Minibinder substitutions against a bacterial RidA family protein

Target, a bacterial RidA family protein: MNFINTVEAPMPEGAYAQATYSNGFVFVSGQLPLTKEGSLVEGVSTQTQQSLINIQAILADKGLSKESVMKVQIFTTDLSAFAEINDVYQTFFGEHTPARAVVEVSALPKGACVEIDAVAVYEDGL

Starting binder, 82 residues: QRRLTERQLRARFDVLVDAAEGQARIARREGDPDAARQWEEALERLRDLGRERPSDLAGFVEEVDNVPPDELRERIDAYFDN

Predicted starting complex, target first:
Amino acid sequence: MNFINTVEAPMPEGAYAQATYSNGFVFVSGQLPLTKEGSLVEGVSTQTQQSLINIQAILADKGLSKESVMKVQIFTTDLSAFAEINDVYQTFFGEHTPARAVVEVSALPKGACVEIDAVAVYEDGL
Amino acid sequence: QRRLTERQLRARFDVLVDAAEGQARIARREGDPDAARQWEEALERLRDLGRERPSDLAGFVEEVDNVPPDELRERIDAYFDN
């Protein structure tokens, strides 16, 4: 099992990796909307953007693009903000349409409003 | 490590391009058209760099890389104005 560890995304605080990869799949840990320095950005749109950019930065460490993403899970503390979340998401992915789930949860770490994880694919030669 | 493959370098540059595009969209949606235009201008300069001067990408991502999102536009502008 191989790991991604990049300074271009927030460092994990605990017993987990930014991402793991093997057998053509990359599993990206849930991204809180933190800057790589660990500061929580404010606002649901800005938070959604930051979580997606963190995923992209983790994948970019291995030369993978956002088009390599096949599955996304979005966790939010407030589904009434879905339109704002979706607008940022659509801008980010454009015509690329990964499989997706959006789920409301009671709370997220650090008081975040969103957390986003992803599964991506790669071809041999990473 | 500062030595990136061309694929890694392009992917890291694309993170910055997509961050700028997202910020422009958010600024417009939140009713700040001046900020949105400033982001759009920065975005155009990034796209021109990526297309016209790919040999400069390594220096660019080294200098702008590690920049917090709230400083990103200032760093882009500083790169092109110097």

The site is mostly helical. Binder helix 1 runs along the target helix bearing Q49, I53, Q56 and A60, and also reaches target K66, D87 and T91. Binder helix 3 meets target loops at E8 and K36. All structures and binding outcomes here are computed; none is measured. Each trial modifies the working design, the best binder so far.

1. Against the target, I26->M/R29->Q makes for a worse predicted binder. Both positions lie in helix 1. Methionine reaches target T46 but leaves V88, while neutral glutamine reduces the salt bridge with target D87 to a hydrogen bond. Either change may be costly, and the starting sequence remains the working design.

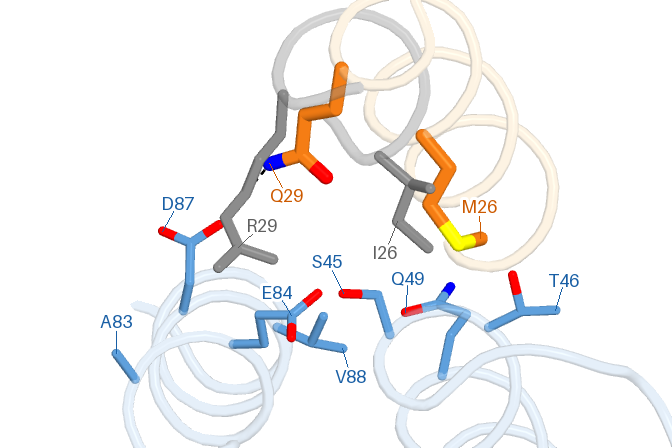
I26->M/R29->Q near target T46, D87 and V88, with old side chains gray, new ones orange and target residues blue. The close-ups each come from a single predicted structure, whose polar contacts are dashed; only those that persist from model to model count as bonds in the text.

2. Predicted binding after R7->Q/R12->L/D65->N/V67->N is sharply reduced. Beforehand, binder R7 hydrogen-bonds to the target G63 backbone and binder R12 forms a salt bridge with target E8, which leucine cannot do. The variant cannot be placed reliably, so its contacts are unknown.

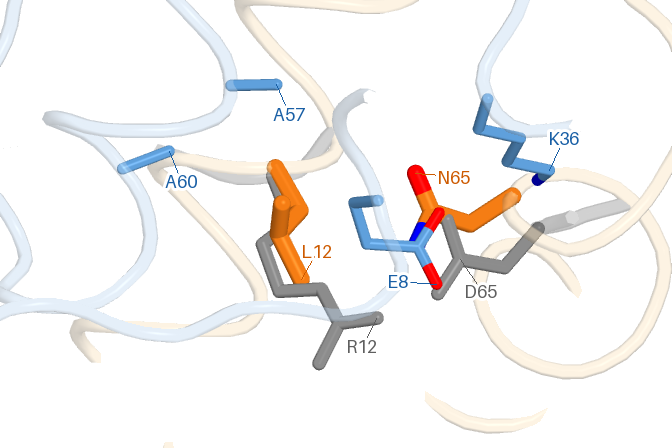
R12->L/D65->N laid onto the earlier design's pose, near target E8, K36 and A60.

3. The binder with D14->N/D18->M is predicted to fall far short of the working design. Both acids sit in helix 1, where D14 only grazes target Q56 but D18 hydrogen-bonds to it and pairs with target K66. Methionine lacks that polar chemistry, a plausible cost, although no dependable pose emerges to check it.

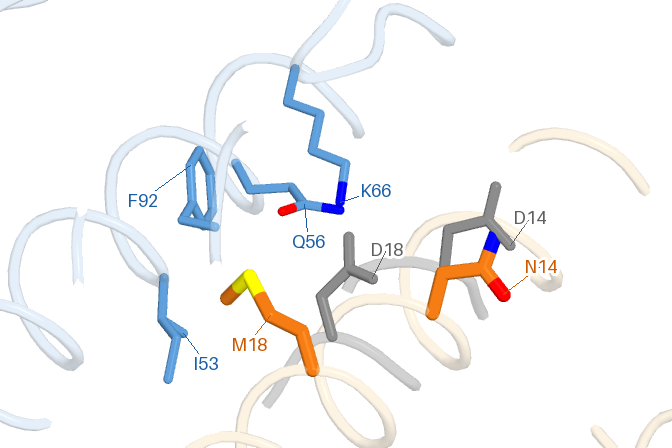
D14->N/D18->M near target Q56, K66 and F92.

4. The R12->Y/Q23->N variant is modelled as a much worse binder than the working design. Tyrosine hydrogen-bonds to target T6 and D61 but gives up the salt bridge with target E8, and binder D65 and N66 also lose contacts there. Binder position 23 stays marginal. New hydrogen bonds apparently need not repay what they displace.

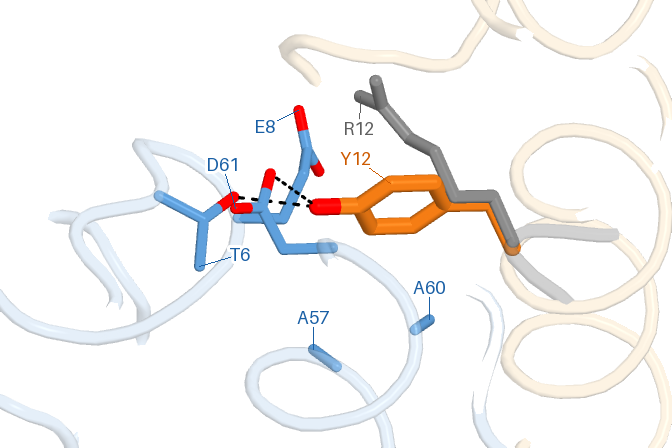
R12->Y among target T6, E8, A60 and D61.

5. Against the target, R25->H/P69->T makes for a better predicted binder. In helix 1, histidine trades a salt bridge with target D87 for hydrogen bonds and packing with both D87 and T91. In helix 4, threonine supplies donors that proline lacks, hydrogen-bonding to target E37 while resting on T35. Binder V67 gains a backbone bond to target K36. Either substitution may be responsible, and both carry forward.

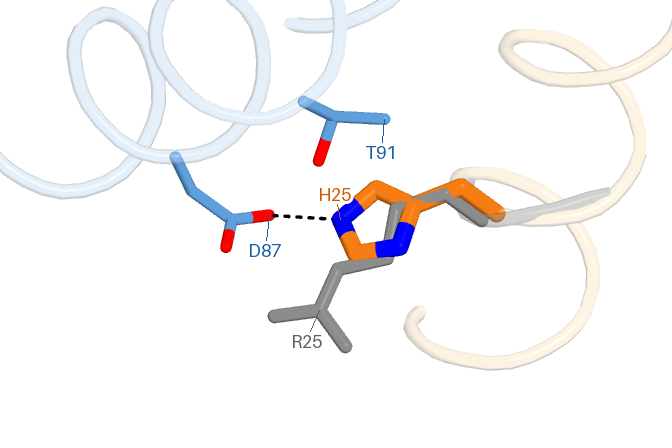
R25->H beside target D87 and T91.

6. Predicted binding after I26->N/P68->N is reduced. Binder I26 fits against target S45, Q49 and V88, which polar asparagine only brushes, suggesting that this patch suits a hydrophobic side chain. In the binder loop, N68 meets target T35, but its neighbours lose their backbone bonds to target K36 and E37.

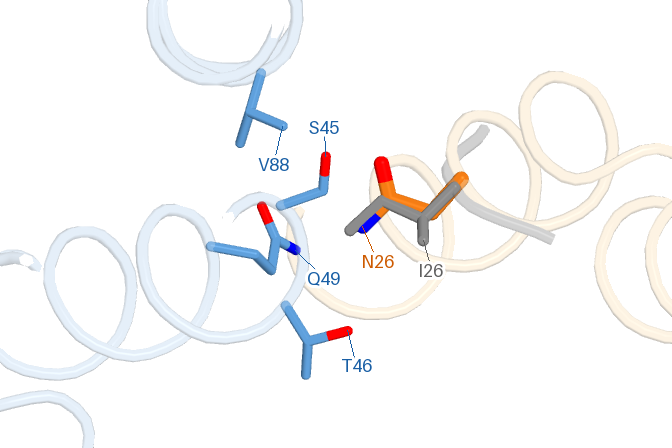
I26->N beside target S45, Q49 and V88.

7. The binder with A11->I/V15->N is expected to underperform the working design by a wide margin. In helix 1, isoleucine extends to target L64, while asparagine hydrogen-bonds to target Q56 but leaves A57. Binder D18 and A19 lose packing too, so added bulk or polarity may disturb how the helix sits.

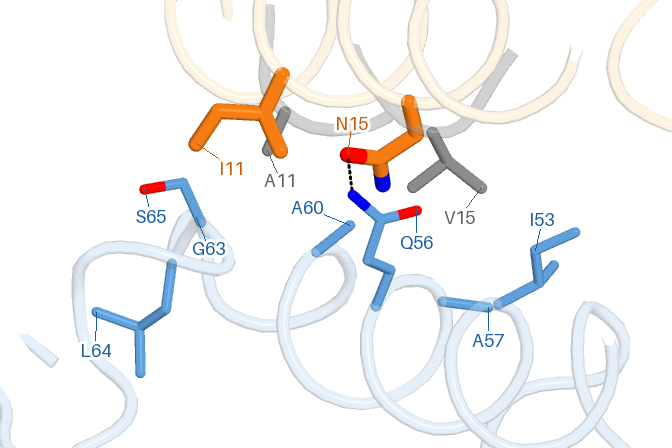
A11->I/V15->N along target Q56, A57, A60 and L64.

8. The R12->N/G22->L variant is a worse predicted binder than the working design. Leucine fills space beside helix 1, against target Q49, I53, T91 and F92. Asparagine exchanges the salt bridge with target E8 for a bond to the target A60 backbone. That exchange may outweigh the new packing, but leucine is not tested alone.

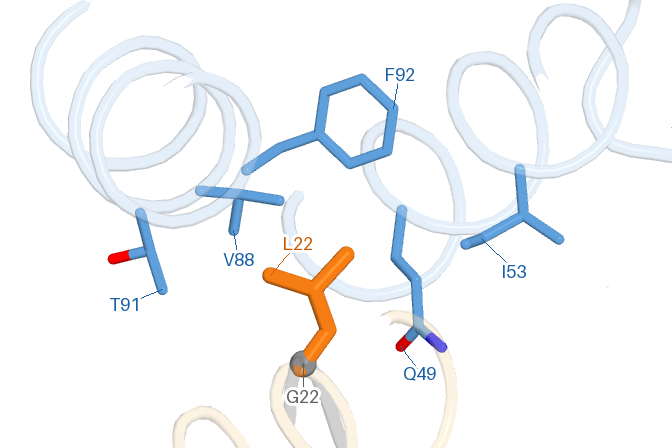
G22->L among target Q49, I53, T91 and F92.

9. Against the target, L57->R/N66->R/T69->P/E74->D yields a weaker modelled binder. Proline keeps contact with target T35 but loses both hydrogen bonds to E37, and binder V67 lets go of target K36. The other three positions have little or no target contact, making the loss of threonine the most visible explanation.

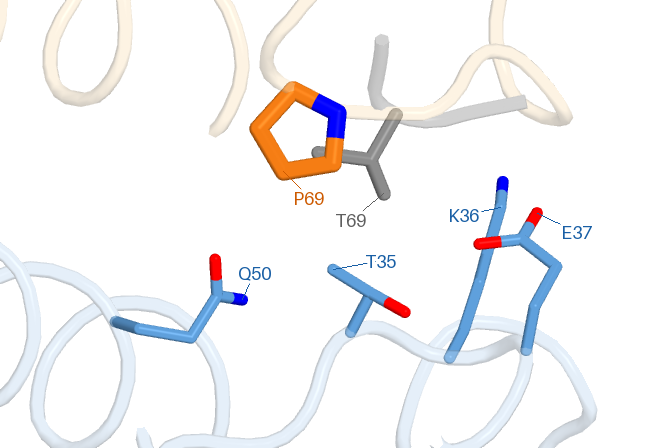
T69->P beside target T35, K36 and E37.

10. Predicted binding after D14->E/A19->Q/W39->Y/E63->F is about unchanged. Binder position 19 still lies against target I53, though its backbone bond to target Q49 goes. Binder position 14 remains peripheral, and 39 and 63, in helices 2 and 3, make no lasting target contact. None of these is kept.

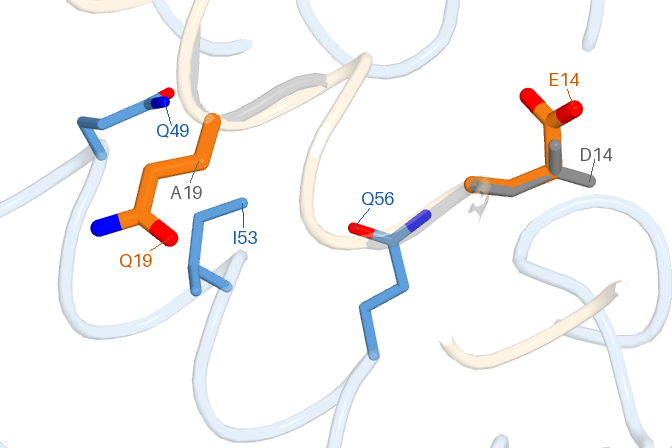
D14->E/A19->Q near target Q49, I53 and Q56.

11. The binder with Q8->I/D18->Q/D65->K/T69->H is predicted to underperform the working design. Isoleucine cannot keep the hydrogen bond to the target D61 backbone, and histidine loses those to target E37. Binder Q18 gains packing on target I53 and F92 but holds target K66 by a hydrogen bond instead of a salt bridge. These polar losses may add up.

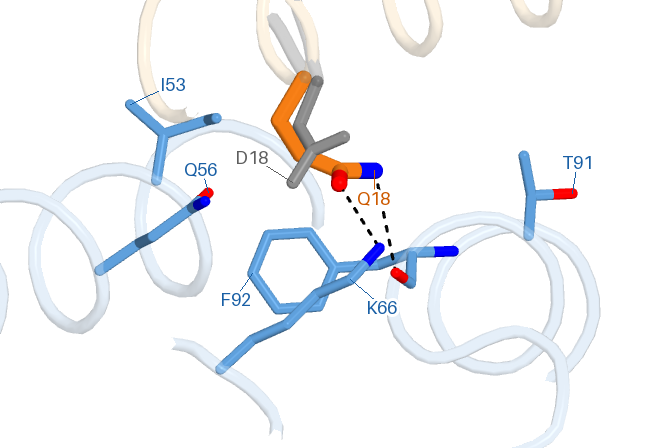
D18->Q among target I53, Q56, K66 and F92.

12. The D14->E/D18->S/D65->E/N66->S variant is a better predicted binder than the working design. Binder S18 hydrogen-bonds to target Q56 and K66, touches F92 and makes a backbone bond to Q49. Its small size may allow a closer fit that offsets the lost salt bridge. Binder E14 and E65 add backbone bonds to target Q56 and K36 respectively, while binder S66 makes no stable contact. All four carry forward, their separate effects unresolved.

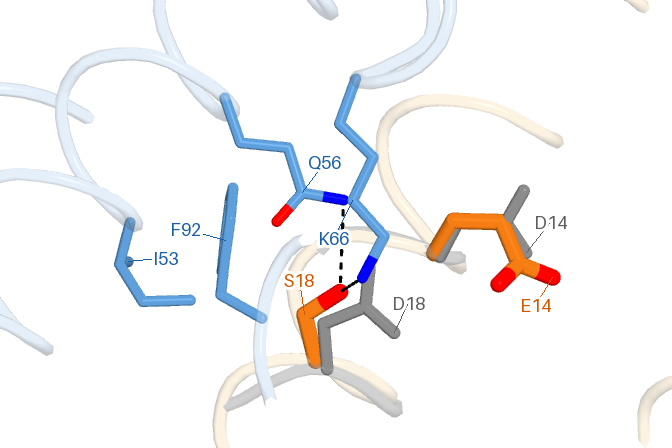
D14->E/D18->S near target Q56, K66 and F92.

13. Against the target, A11->L/R12->H/V15->I/S18->D makes for a far worse predicted binder. Aspartate restores the salt bridge with target K66 but loses the contacts with Q49 and F92, and histidine meets target E8 instead of A60. Leucine and isoleucine touch more of the target, yet binder E14 loses its backbone bond, perhaps because their bulk unsettles helix 1.

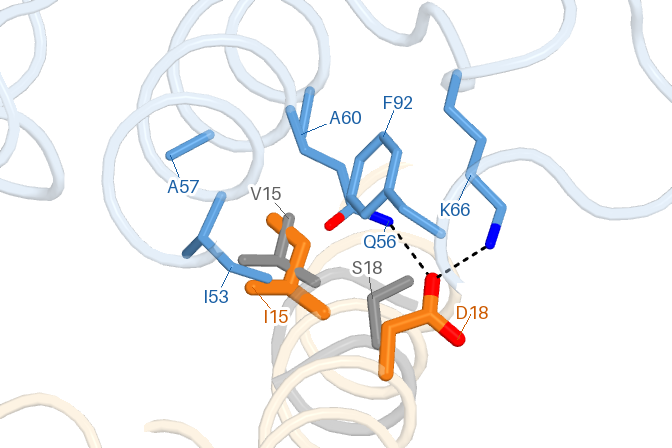
V15->I/S18->D near target I53, Q56, A57 and K66.

14. Computed binding after I26->G/E65->R drops steeply. Arginine turns a like-charge encounter with target E8 into a salt bridge, which would ordinarily help. Glycine, however, removes all packing against target S45, Q49 and V88 and tends to destabilize helices, so it seems the likelier cause.

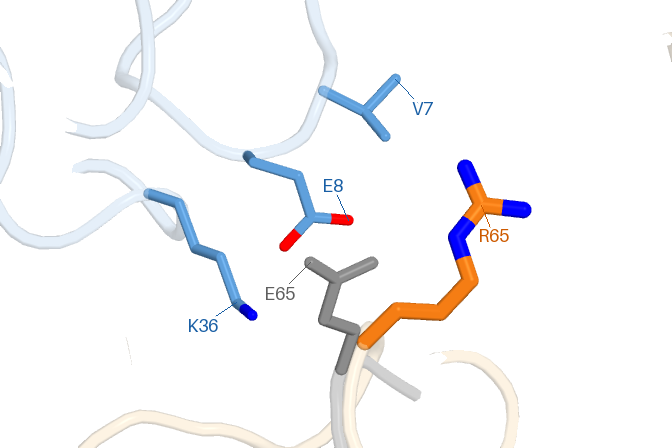
E65->R beside target V7, E8 and K36.

15. The binder with V15->L/E65->T is expected to trail the working design. Leucine adds target I53 to the existing contacts with Q56 and A57. Threonine keeps the backbone bond to target K36 and sheds both packing and repulsion at target E8. These contacts do not clearly explain the decline.

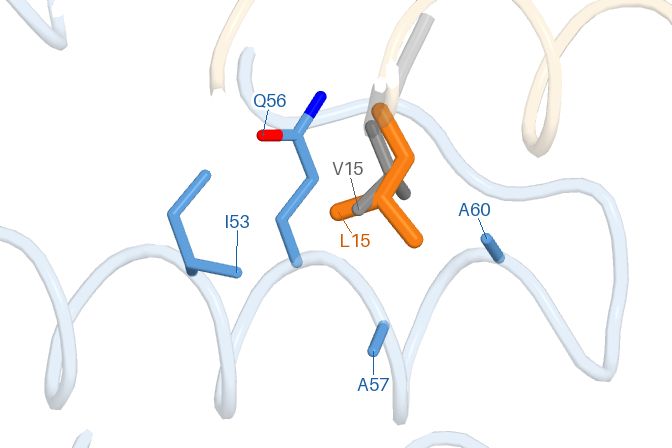
V15->L against target I53, Q56 and A57.

16. The Q8->N/E14->D/R29->W/E65->Q variant is modelled as a worse binder than the working design. The three conservative substitutions preserve their hydrogen bonds, and asparagine adds one to the target G63 backbone. Tryptophan rests on target E84 and forfeits the salt bridge with D87, plausibly the main loss.

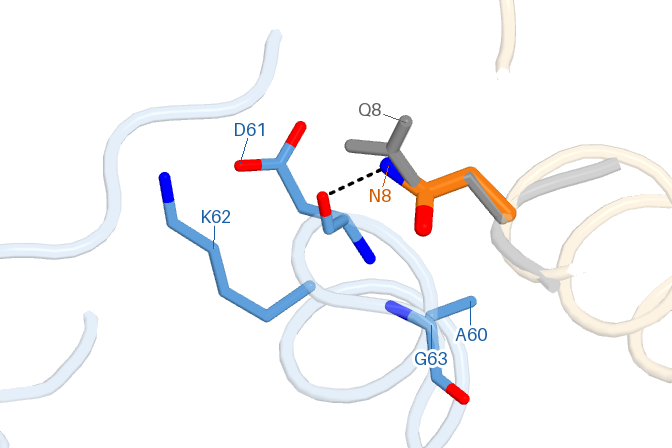
Q8->N beside target D61 and G63.

17. Against the target, R7->Y/R12->F/R29->K/T69->Y gives a much weaker predicted binder. Phenylalanine spreads over target E8, A57, A60 and D61, but binder Y7 and K29 only skim their partners. The binder shifts position, and its residues 65 and 69 lose their hold on the target loops, so blame is hard to assign.

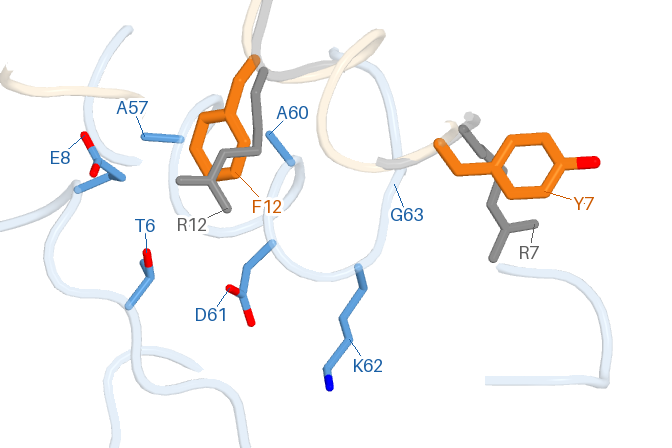
R7->Y/R12->F near target E8, A60, D61 and G63.

18. Predicted binding after Q8->Y/R29->K/E65->Q/P68->L is greatly reduced. Tyrosine contacts target D61 without the former hydrogen bond, and glutamine scarcely reaches target E8. Lysine again misses the salt bridge with target D87, suggesting that arginine's reach and shape matter beyond its charge. Leucine finds target I53, while binder T69 loses its bonds to target E37.

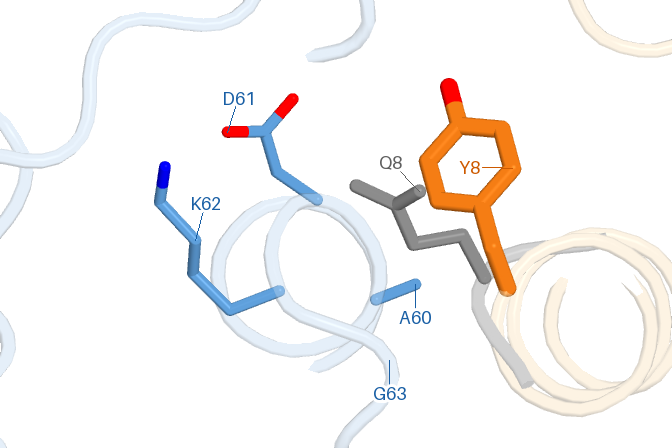
Q8->Y beside target A60, D61 and G63.

The best design is that of trial 12, predicted to bind far better than the start. It carries D14->E/D18->S/R25->H/D65->E/N66->S/P69->T.

Final binder: QRRLTERQLRARFEVLVSAAEGQAHIARREGDPDAARQWEEALERLRDLGRERPSDLAGFVEEVESVPTDELRERIDAYFDN

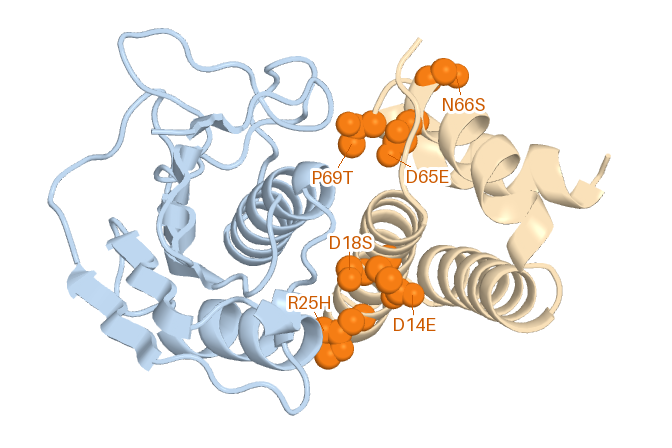
The final complex, with the target pale blue, the binder pale orange and side chains that differ from the start as orange spheres.

Because substitutions always come in groups, the preferences at single positions are inferences. Along binder helix 1, the predictions favor compact A11 and V15 against the target surface around A57 and A60, with binder Q8 bonding to the target D61 backbone. They favor small, polar S18 between target Q56 and K66, and hydrophobic I26 against target S45, Q49 and V88. Target D87 is best served by a hydrogen bond from binder H25 and a salt bridge from binder R29. At the target loop from T35 to E37, the favored arrangement has a backbone bond from binder E65 and a small hydrogen-bonding side chain, threonine, at binder position 69.

The predictions disfavor designs that enlarge binder positions 11 and 15, replace binder R12, I26 or R29, or break the hydrogen bonds to target E37. Extra bulk or an extra salt bridge does not reliably improve predicted binding when these existing contacts are lost.